# Nanobody substitutions against a bacterial methyltransferase

The target is a bacterial methyltransferase small domain-containing protein.

Target sequence: MSAEAGQGYTEDSLFDGALRCWQPRAGYRFSVDAVLLGHFSAPRPGDRILDLGAGCGIVSLILAYRWPEVRITALELQPELADLSRLNAEINGFSDRFSVITGDFGLIREQVAAGSFDWVFCNPPYRNPADGRVSTDAVQALARHELQADLPAVARAAAFALRNRGRAVFIYPASRLPGLIFTMKNHGLEPKRLQSIHSYPGGEGKLVLLEAVKGGGVEMKLLPPFSIYQEAGGVYTPAMATRYRK

Starting nanobody, numbered sequentially: EVQLVESGGGLVQPGGSLRLSCAASRFIFSNYYMYWVRQAPGKGLEWVSEIEQDGSSTKYPDSVKGRFTISRDNAKNTLYLQMNSLRPEDTAVYYCAAADALSRPLLFGGEFDYRGQGTLVTVSS

This is the structural model for those sequences.
Amino acid sequence: MSAEAGQGYTEDSLFDGALRCWQPRAGYRFSVDAVLLGHFSAPRPGDRILDLGAGCGIVSLILAYRWPEVRITALELQPELADLSRLNAEINGFSDRFSVITGDFGLIREQVAAGSFDWVFCNPPYRNPADGRVSTDAVQALARHELQADLPAVARAAAFALRNRGRAVFIYPASRLPGLIFTMKNHGLEPKRLQSIHSYPGGEGKLVLLEAVKGGGVEMKLLPPFSIYQEAGGVYTPAMATRYRK
Amino acid sequence: EVQLVESGGGLVQPGGSLRLSCAASRFIFSNYYMYWVRQAPGKGLEWVSEIEQDGSSTKYPDSVKGRFTISRDNAKNTLYLQMNSLRPEDTAVYYCAAADALSRPLLFGGEFDYRGQGTLVTVSS
Repeated sequence: MSAEAGQGYTEDSLFDGALRCWQPRAGYRFSVDAVLLGHFSAPRPGDRILDLGAGCGIVSLILAYRWPEVRITALELQPELADLSRLNAEINGFSDRFSVITGDFGLIREQVAAGSFDWVFCNPPYRNPADGRVSTDAVQALARHELQADLPAVARAAAFALRNRGRAVFIYPASRLPGLIFTMKNHGLEPKRLQSIHSYPGGEGKLVLLEAVKGGGVEMKLLPPFSIYQEAGGVYTPAMATRYRK
Repeated sequence: EVQLVESGGGLVQPGGSLRLSCAASRFIFSNYYMYWVRQAPGKGLEWVSEIEQDGSSTKYPDSVKGRFTISRDNAKNTLYLQMNSLRPEDTAVYYCAAADALSRPLLFGGEFDYRGQGTLVTVSS
């Protein structure tokens, strides 16, 4: 990775500057979904974490920052993003417990050992923009080149990588929750914790956070809803603001 | 209560330029991704540009890339679109739109949280 920060990349920070992350100025950039995902679960010291489709590594970086004794493997298909993830691990001092594999999680059996992780985190691509309300040939072409959802492949990779009773954590559009649940259960990942994410109290849920257990029994906790803003057009809730601070 | 008011539209010859403005009020502008979208007669909405909350990243479809530039001034709560080398196919009503971090149409497939009334741009000789 070139040391040319500021030309094709931005440097962003979290936790009052304690965590730094380079990402492309254009193209794949992390957003609030990655931050919410990195805060949803609490791994234990020594836990082994796999980040499927890590991008610039932001979910992995948040986990490494918040949990100093976890070990992280980030898997990313695109070499440029995988290299950024390695750089980001290095600039934050995480290289001794944060490794990056350039690879296709569809070929997970070639990338990691079966059952070798306690946790899988994934922020999967959500939809083809061609199906949205704002649609053009240009938007459709851009979406087809950036990401394509394959939720069964994610579930297969997670189920393969996880030890029995290991946990998979996802963030996903609330409108697609039935498909998420169906796919996870069909691959032996039993939903255990679900939280809806709202722009503000009283609004529709826009995203869901789901934690599932490999080989888990039935019964799921539906957690209190999480709101990002105090009201339409307003400031962050204290809960959301806290996710960006030390 | 939220207002997005576009201005700067008009009639322009092919090859000409226009600068659109959008005055935003009654929400925290800097918390929102901002957009220009357009609607040609008898057509659906077309995405024209996106800009992040702090202006650090912009996106354009190939049809306007290199000709259009989105920018924002968070101190003045104003969004801009500079349109150069205009073509007859750019004729449309142009709308300013906003989406919070959870509603972004290009990422989450959501609807815009707010959209203005639009300003007409006509490119004709």

All structures and effects here are computed, not measured, and come from comparing predicted interfaces.

## CDR contacts with the target's loops

In the binder, Tyr32 hydrogen-bonds to the backbone of target Gly233, Ser57 to that of target Arg25, and Lys59 grazes target Gly27. What follows from Tyr32 to Ile, Ser57 to Arg and Lys59 to Arg?

Prediction: The step is deleterious relative to the reference, the best design so far, which remains the starting nanobody. No reliable pose emerges, though losing two hydrogen-bonding hydroxyls may contribute.

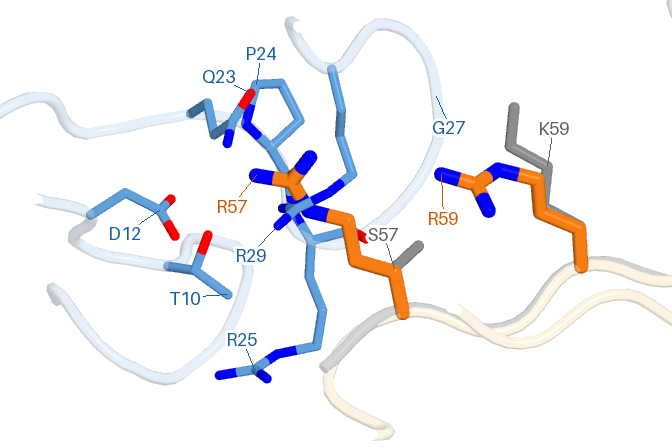
Ser57 to Arg and Lys59 to Arg overlaid on the reference near target Arg25 and Arg29, with old side chains gray, new ones orange and target residues blue. Each close-up shows one of several predicted models, with close polar atoms joined by dashes; the text follows the consensus of the predictions, so the two can differ.

Binder Asp100 hydrogen-bonds to target Ser199 and rests against Tyr229. Binder Tyr33 brushes target Ser31, while Glu111 has no steady partner. How do Tyr33 to Gly, Asp100 to Gly and Glu111 to Asp fare?

Prediction: Together they are deleterious, leaving the binder's placement uncertain. Glycine removes side-chain contacts and may loosen both loops.

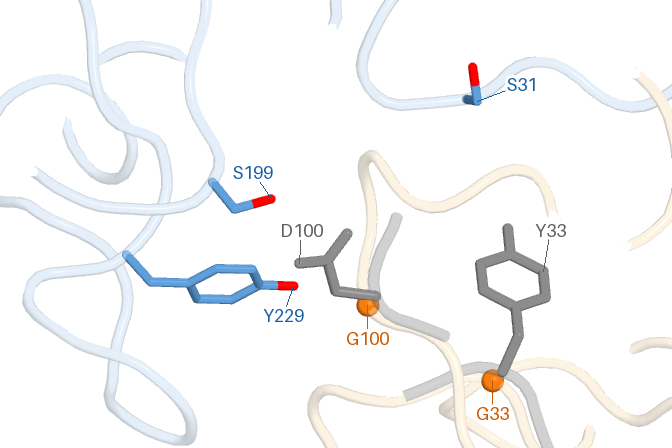
Asp100 to Gly and Tyr33 to Gly beside target Ser31, Ser199 and Tyr229.

Binder Leu102 nestles among target Ile197, His198, Lys206, Leu207 and Ile228. Binder Phe27 meets target Gly233, and Phe108 meets target Asp33 and Leu207. What about Phe27 to Leu, Leu102 to His and Phe108 to Tyr?

Prediction: The effect is deleterious, with no dependable new contacts. Polar histidine may suit the largely hydrophobic pocket poorly.

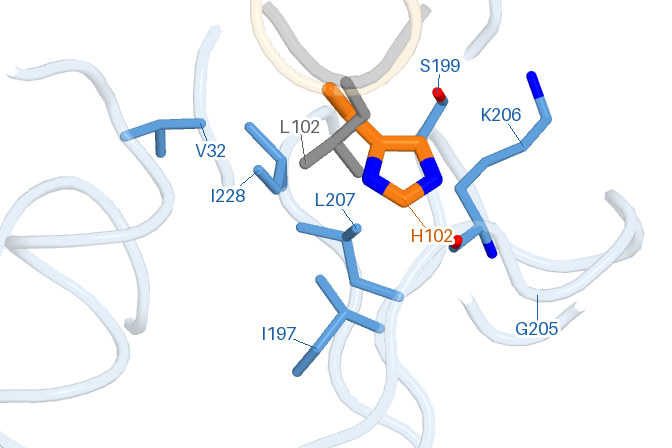
Leu102 to His overlaid near target Ile197, Leu207 and Ile228.

What happens with Tyr32 to Phe, Asp100 to Glu and Glu111 to Asp, where the first two binder residues hydrogen-bond to target Gly233 and Ser199?

Prediction: These conservative substitutions are deleterious, and the pose is unresolved. Phenylalanine lacks the hydroxyl, and glutamate may overshoot target Ser199.

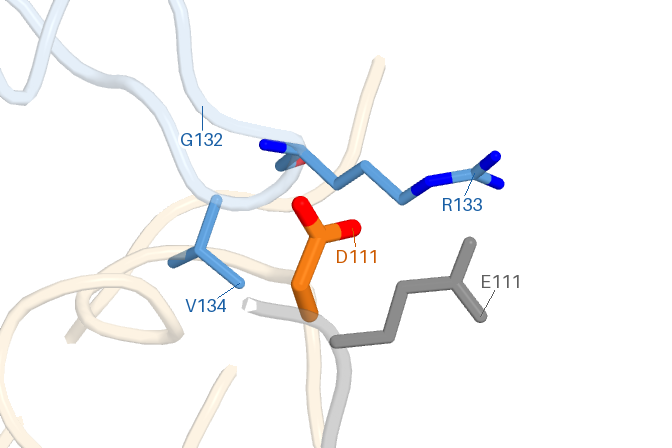
Glu111 to Asp overlaid near target Gly132, Arg133 and Val134.

## CDR3 and the surface around target Leu207

Binder Asn31 touches target Tyr229 and hydrogen-bonds to the backbone of target Gly234. What if Asn31 to Leu joins Leu102 to Ile in the pocket and Glu111 to Gln off the interface?

Prediction: The combination is deleterious and cannot be placed confidently. Leucine cannot keep asparagine's hydrogen bond, and isoleucine's earlier branching may fit the pocket less well.

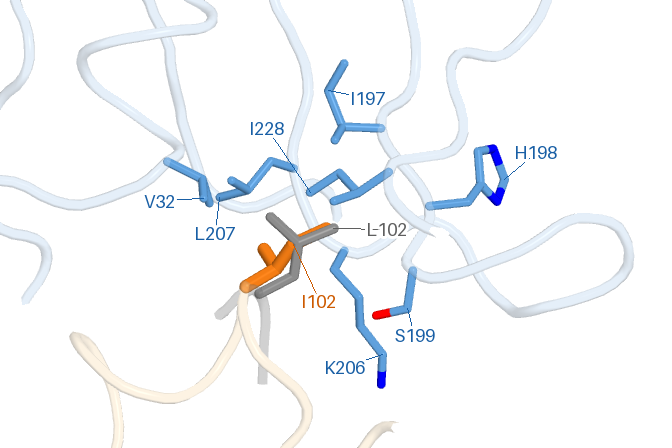
Leu102 to Ile among target Ile197, Leu207 and Ile228.

How does the binder respond to Tyr32 to Trp and Asp100 to Ile, which replace partners of target Gly233, Ser199 and Tyr229?

Prediction: This pair is deleterious. No trustworthy pose shows why, but hydrophobic bulk probably cannot replace the original hydrogen bonds.

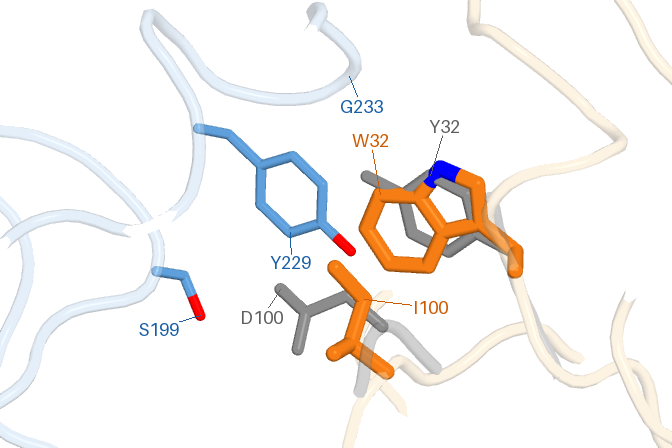
Asp100 to Ile and Tyr32 to Trp overlaid near target Ser199, Tyr229 and Gly233.

Binder Glu52 forms a salt bridge with target Arg29, and Leu107 skims target Ser31, Tyr126 and Arg127. What do Glu52 to Gln, Leu107 to Ser and the pocket substitution Leu102 to Tyr do?

Prediction: They are deleterious, with no settled arrangement. Glutamine gives up the charge pairing, and tyrosine may crowd the pocket.

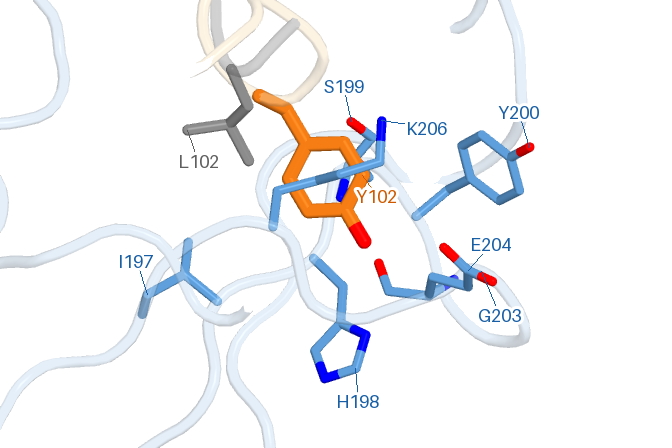
Leu102 to Tyr overlaid near target Ile197, His198 and Lys206.

Binder Leu106 touches target Val139, Phe108 lies against target Asp33 and Leu207, and Asp113 grazes target Lys206. What comes of Leu106 to Val, Phe108 to Asp and Asp113 to Gly?

Prediction: The outcome is deleterious and the contacts are uncertain. Shortening three side chains may cost CDR3 some packing.

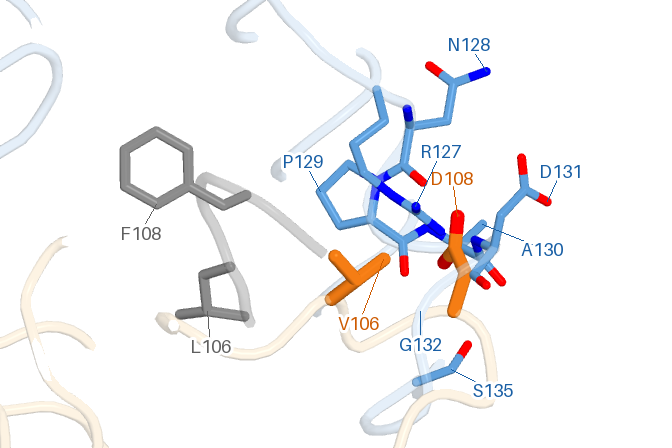
Phe108 to Asp and Leu106 to Val overlaid near target Arg127, Asp131 and Ser135.

Binder Leu102 and Phe108 both touch target Leu207. How do Leu102 to Val and Phe108 to Asn compare with the reference?

Prediction: They are deleterious, yielding no convincing pose. Valine may underfill the pocket, though its effect is not isolated.

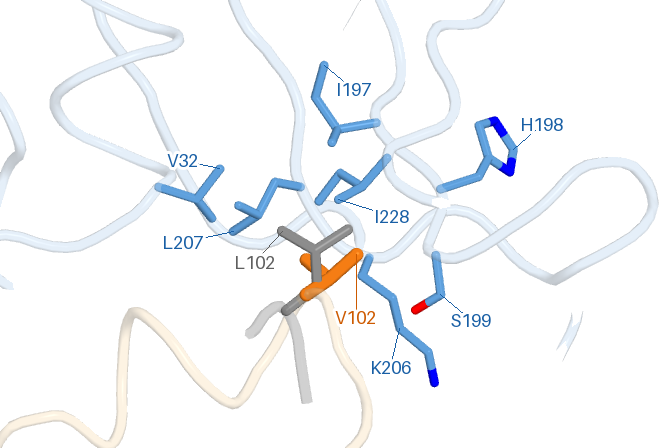
Leu102 to Val among target Ile197, Leu207 and Ile228.

Binder Ile28 lies against target Gly234 and Val235 and shares a backbone hydrogen bond with target Gly233. What follows from Ile28 to Val plus Phe108 to Glu, beside target Asp33 and Leu207?

Prediction: The step is beneficial, and both substitutions enter the reference. Val28 keeps the backbone bond but leaves target Val235, while Glu108 forms a salt bridge with target Arg176. The pose shifts: binder Asp100 pairs with target Lys206, Pro105 reaches target Tyr126, Leu106 reaches target Pro173, and Trp47 leaves target Val134. Glutamate may reach a positive partner more easily than aspartate, but neither was tried alone.

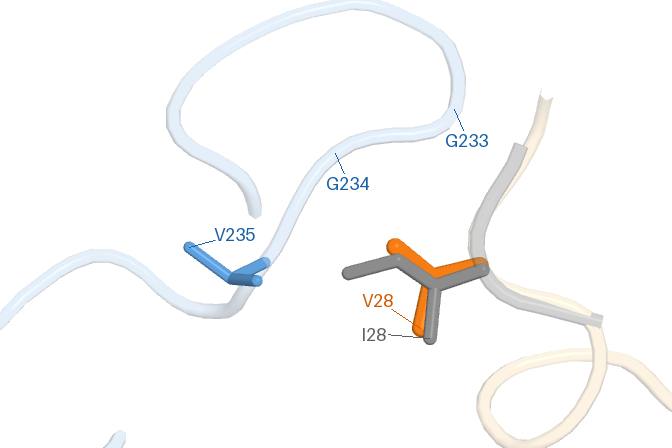
Ile28 to Val beside target Gly233, Gly234 and Val235.

## CDR2 and the neighboring loops

Binder Glu50 has no steady contact, Ser57 meets target Arg25 and Arg29, and Asp100 now engages target Ser199, Lys206 and Tyr229. What about Glu50 to Asp, Ser57 to Asp and Asp100 to Leu?

Prediction: The set is strongly deleterious, without a reliable pose. One plausible cause is that leucine can make neither of Asp100's polar interactions.

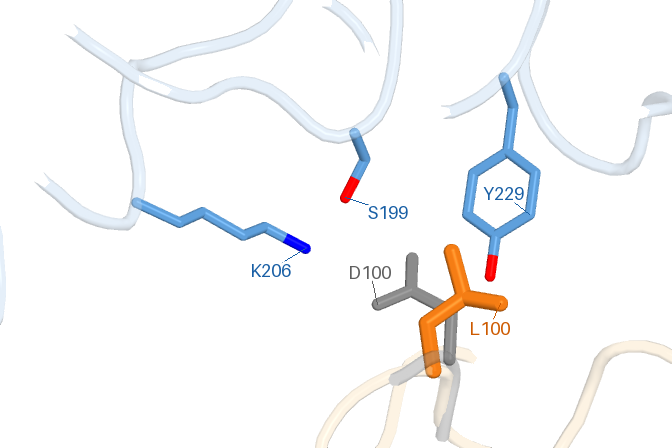
Asp100 to Leu overlaid near target Ser199, Lys206 and Tyr229.

With binder Tyr32 against target Gly233 and Leu102 in the pocket, what do Tyr32 to Lys and Leu102 to Thr do?

Prediction: A strongly deleterious effect follows, and placement is unclear. Losing the ring and putting a small polar residue in the pocket probably sacrifices packing.

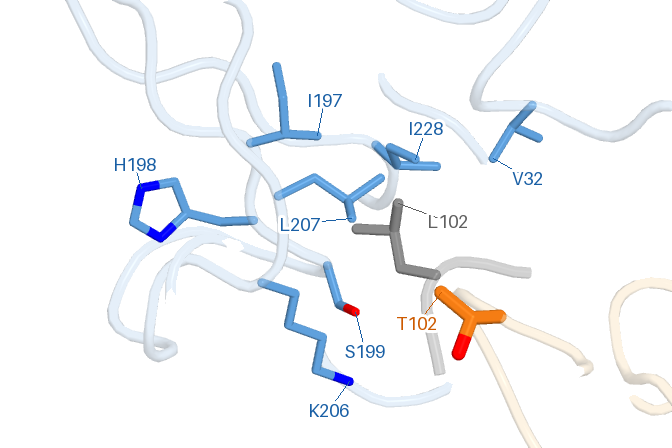
Leu102 to Thr overlaid near target Ile197, Leu207 and Ile228.

Binder Tyr33 brushes target Ser31, and Gly109 has no lasting contact. How do Tyr33 to Asn and Gly109 to Glu fare?

Prediction: They are strongly deleterious, leaving the pose undetermined. The contacts do not explain this; these residues may support loop shape.

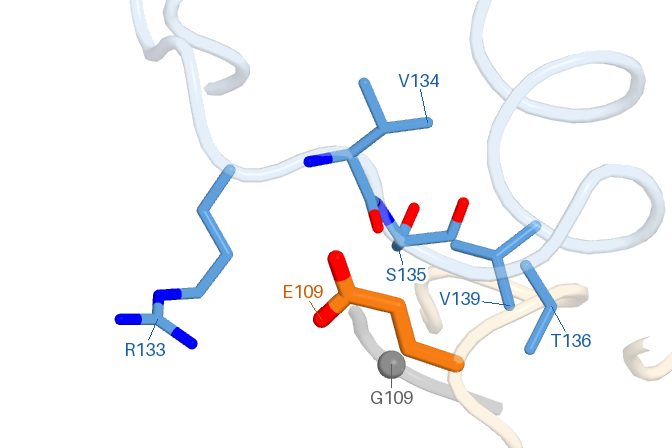
Gly109 to Glu overlaid near target Arg133, Val134 and Val139.

Binder Ser56 hydrogen-bonds to target Arg25 and Arg29, Pro105 rests on target Tyr126, and Tyr114 grazes target Gly233. What comes of Ser56 to Gly, Pro105 to Leu and Tyr114 to Trp?

Prediction: The step is strongly beneficial and becomes the reference. Gly56 keeps only the backbone bond to target Arg25, Leu105 meets target Asp33, and Trp114 covers target Ala232 and Gly233. Binder Asp100 and Asp113 lose salt bridges to target Lys206. Added packing may outweigh those losses, though no single substitution can take the credit.

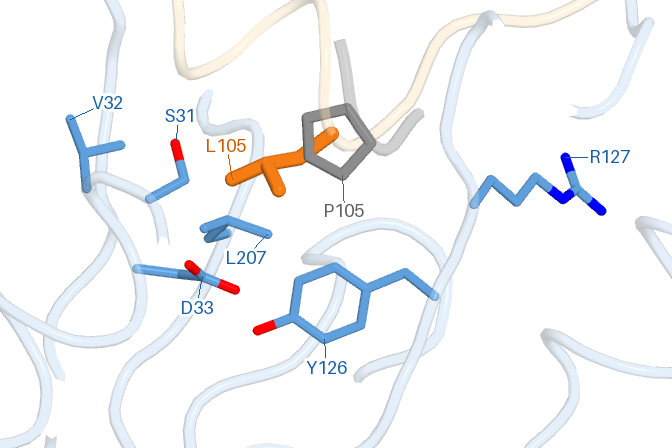
Pro105 to Leu beside target Val32, Asp33 and Tyr126.

Binder Glu52 pairs with target Arg29, while Asp113 lightly touches target Lys206. What happens with Glu52 to Asp and Asp113 to Ser?

Prediction: The pair is strongly deleterious, so the reference stands. Neither new residue holds a steady contact, and the pose shifts. Binder Tyr32 takes over Asn31's contacts with target Tyr229 and Gly234, and binder Asp54 leaves the like-charged target Asp12. Aspartate is probably too short to reach target Arg29.

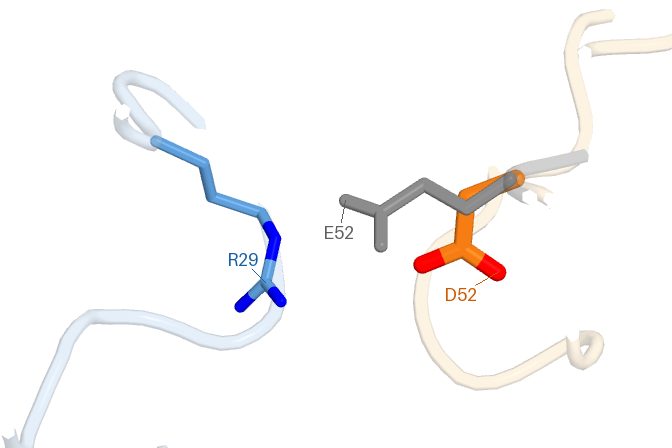
Glu52 to Asp beside target Arg29.

## The whole interface

The best design carries Ile28 to Val, Ser56 to Gly, Pro105 to Leu, Phe108 to Glu and Tyr114 to Trp. It is predicted to be far better than the start, with a moderately confident interface in which Glu108 now pairs with target Arg133.

Final sequence: EVQLVESGGGLVQPGGSLRLSCAASRFVFSNYYMYWVRQAPGKGLEWVSEIEQDGGSTKYPDSVKGRFTISRDNAKNTLYLQMNSLRPEDTAVYYCAAADALSRLLLEGGEFDWRGQGTLVTVSS

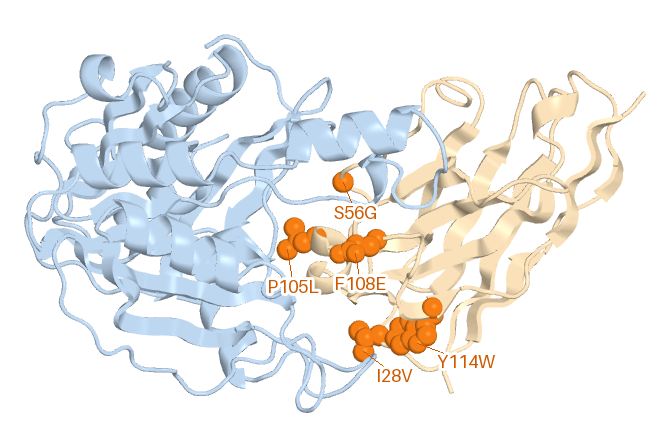
The final complex, with the target pale blue, the binder pale orange and substituted side chains as orange spheres.

The predictions favor a binder with Leu102 in the hydrophobic pocket, Asp100 bonded to target Ser199, and a long acidic Glu52 facing target Arg29. Along the target's Ala232 to Gly234 loop, they favor hydrogen bonds from binder Asn31 and Tyr32 and a broad ring at position 114. Binder Leu105 and Glu108 also belong to favored combinations.

They disfavor combinations that reshape Leu102, replace Tyr32 or Asp100, shorten or neutralize Glu52, or alter Tyr33 and Gly109 despite their sparse contacts. Because every step changes several residues, each preference for a single position remains an inference.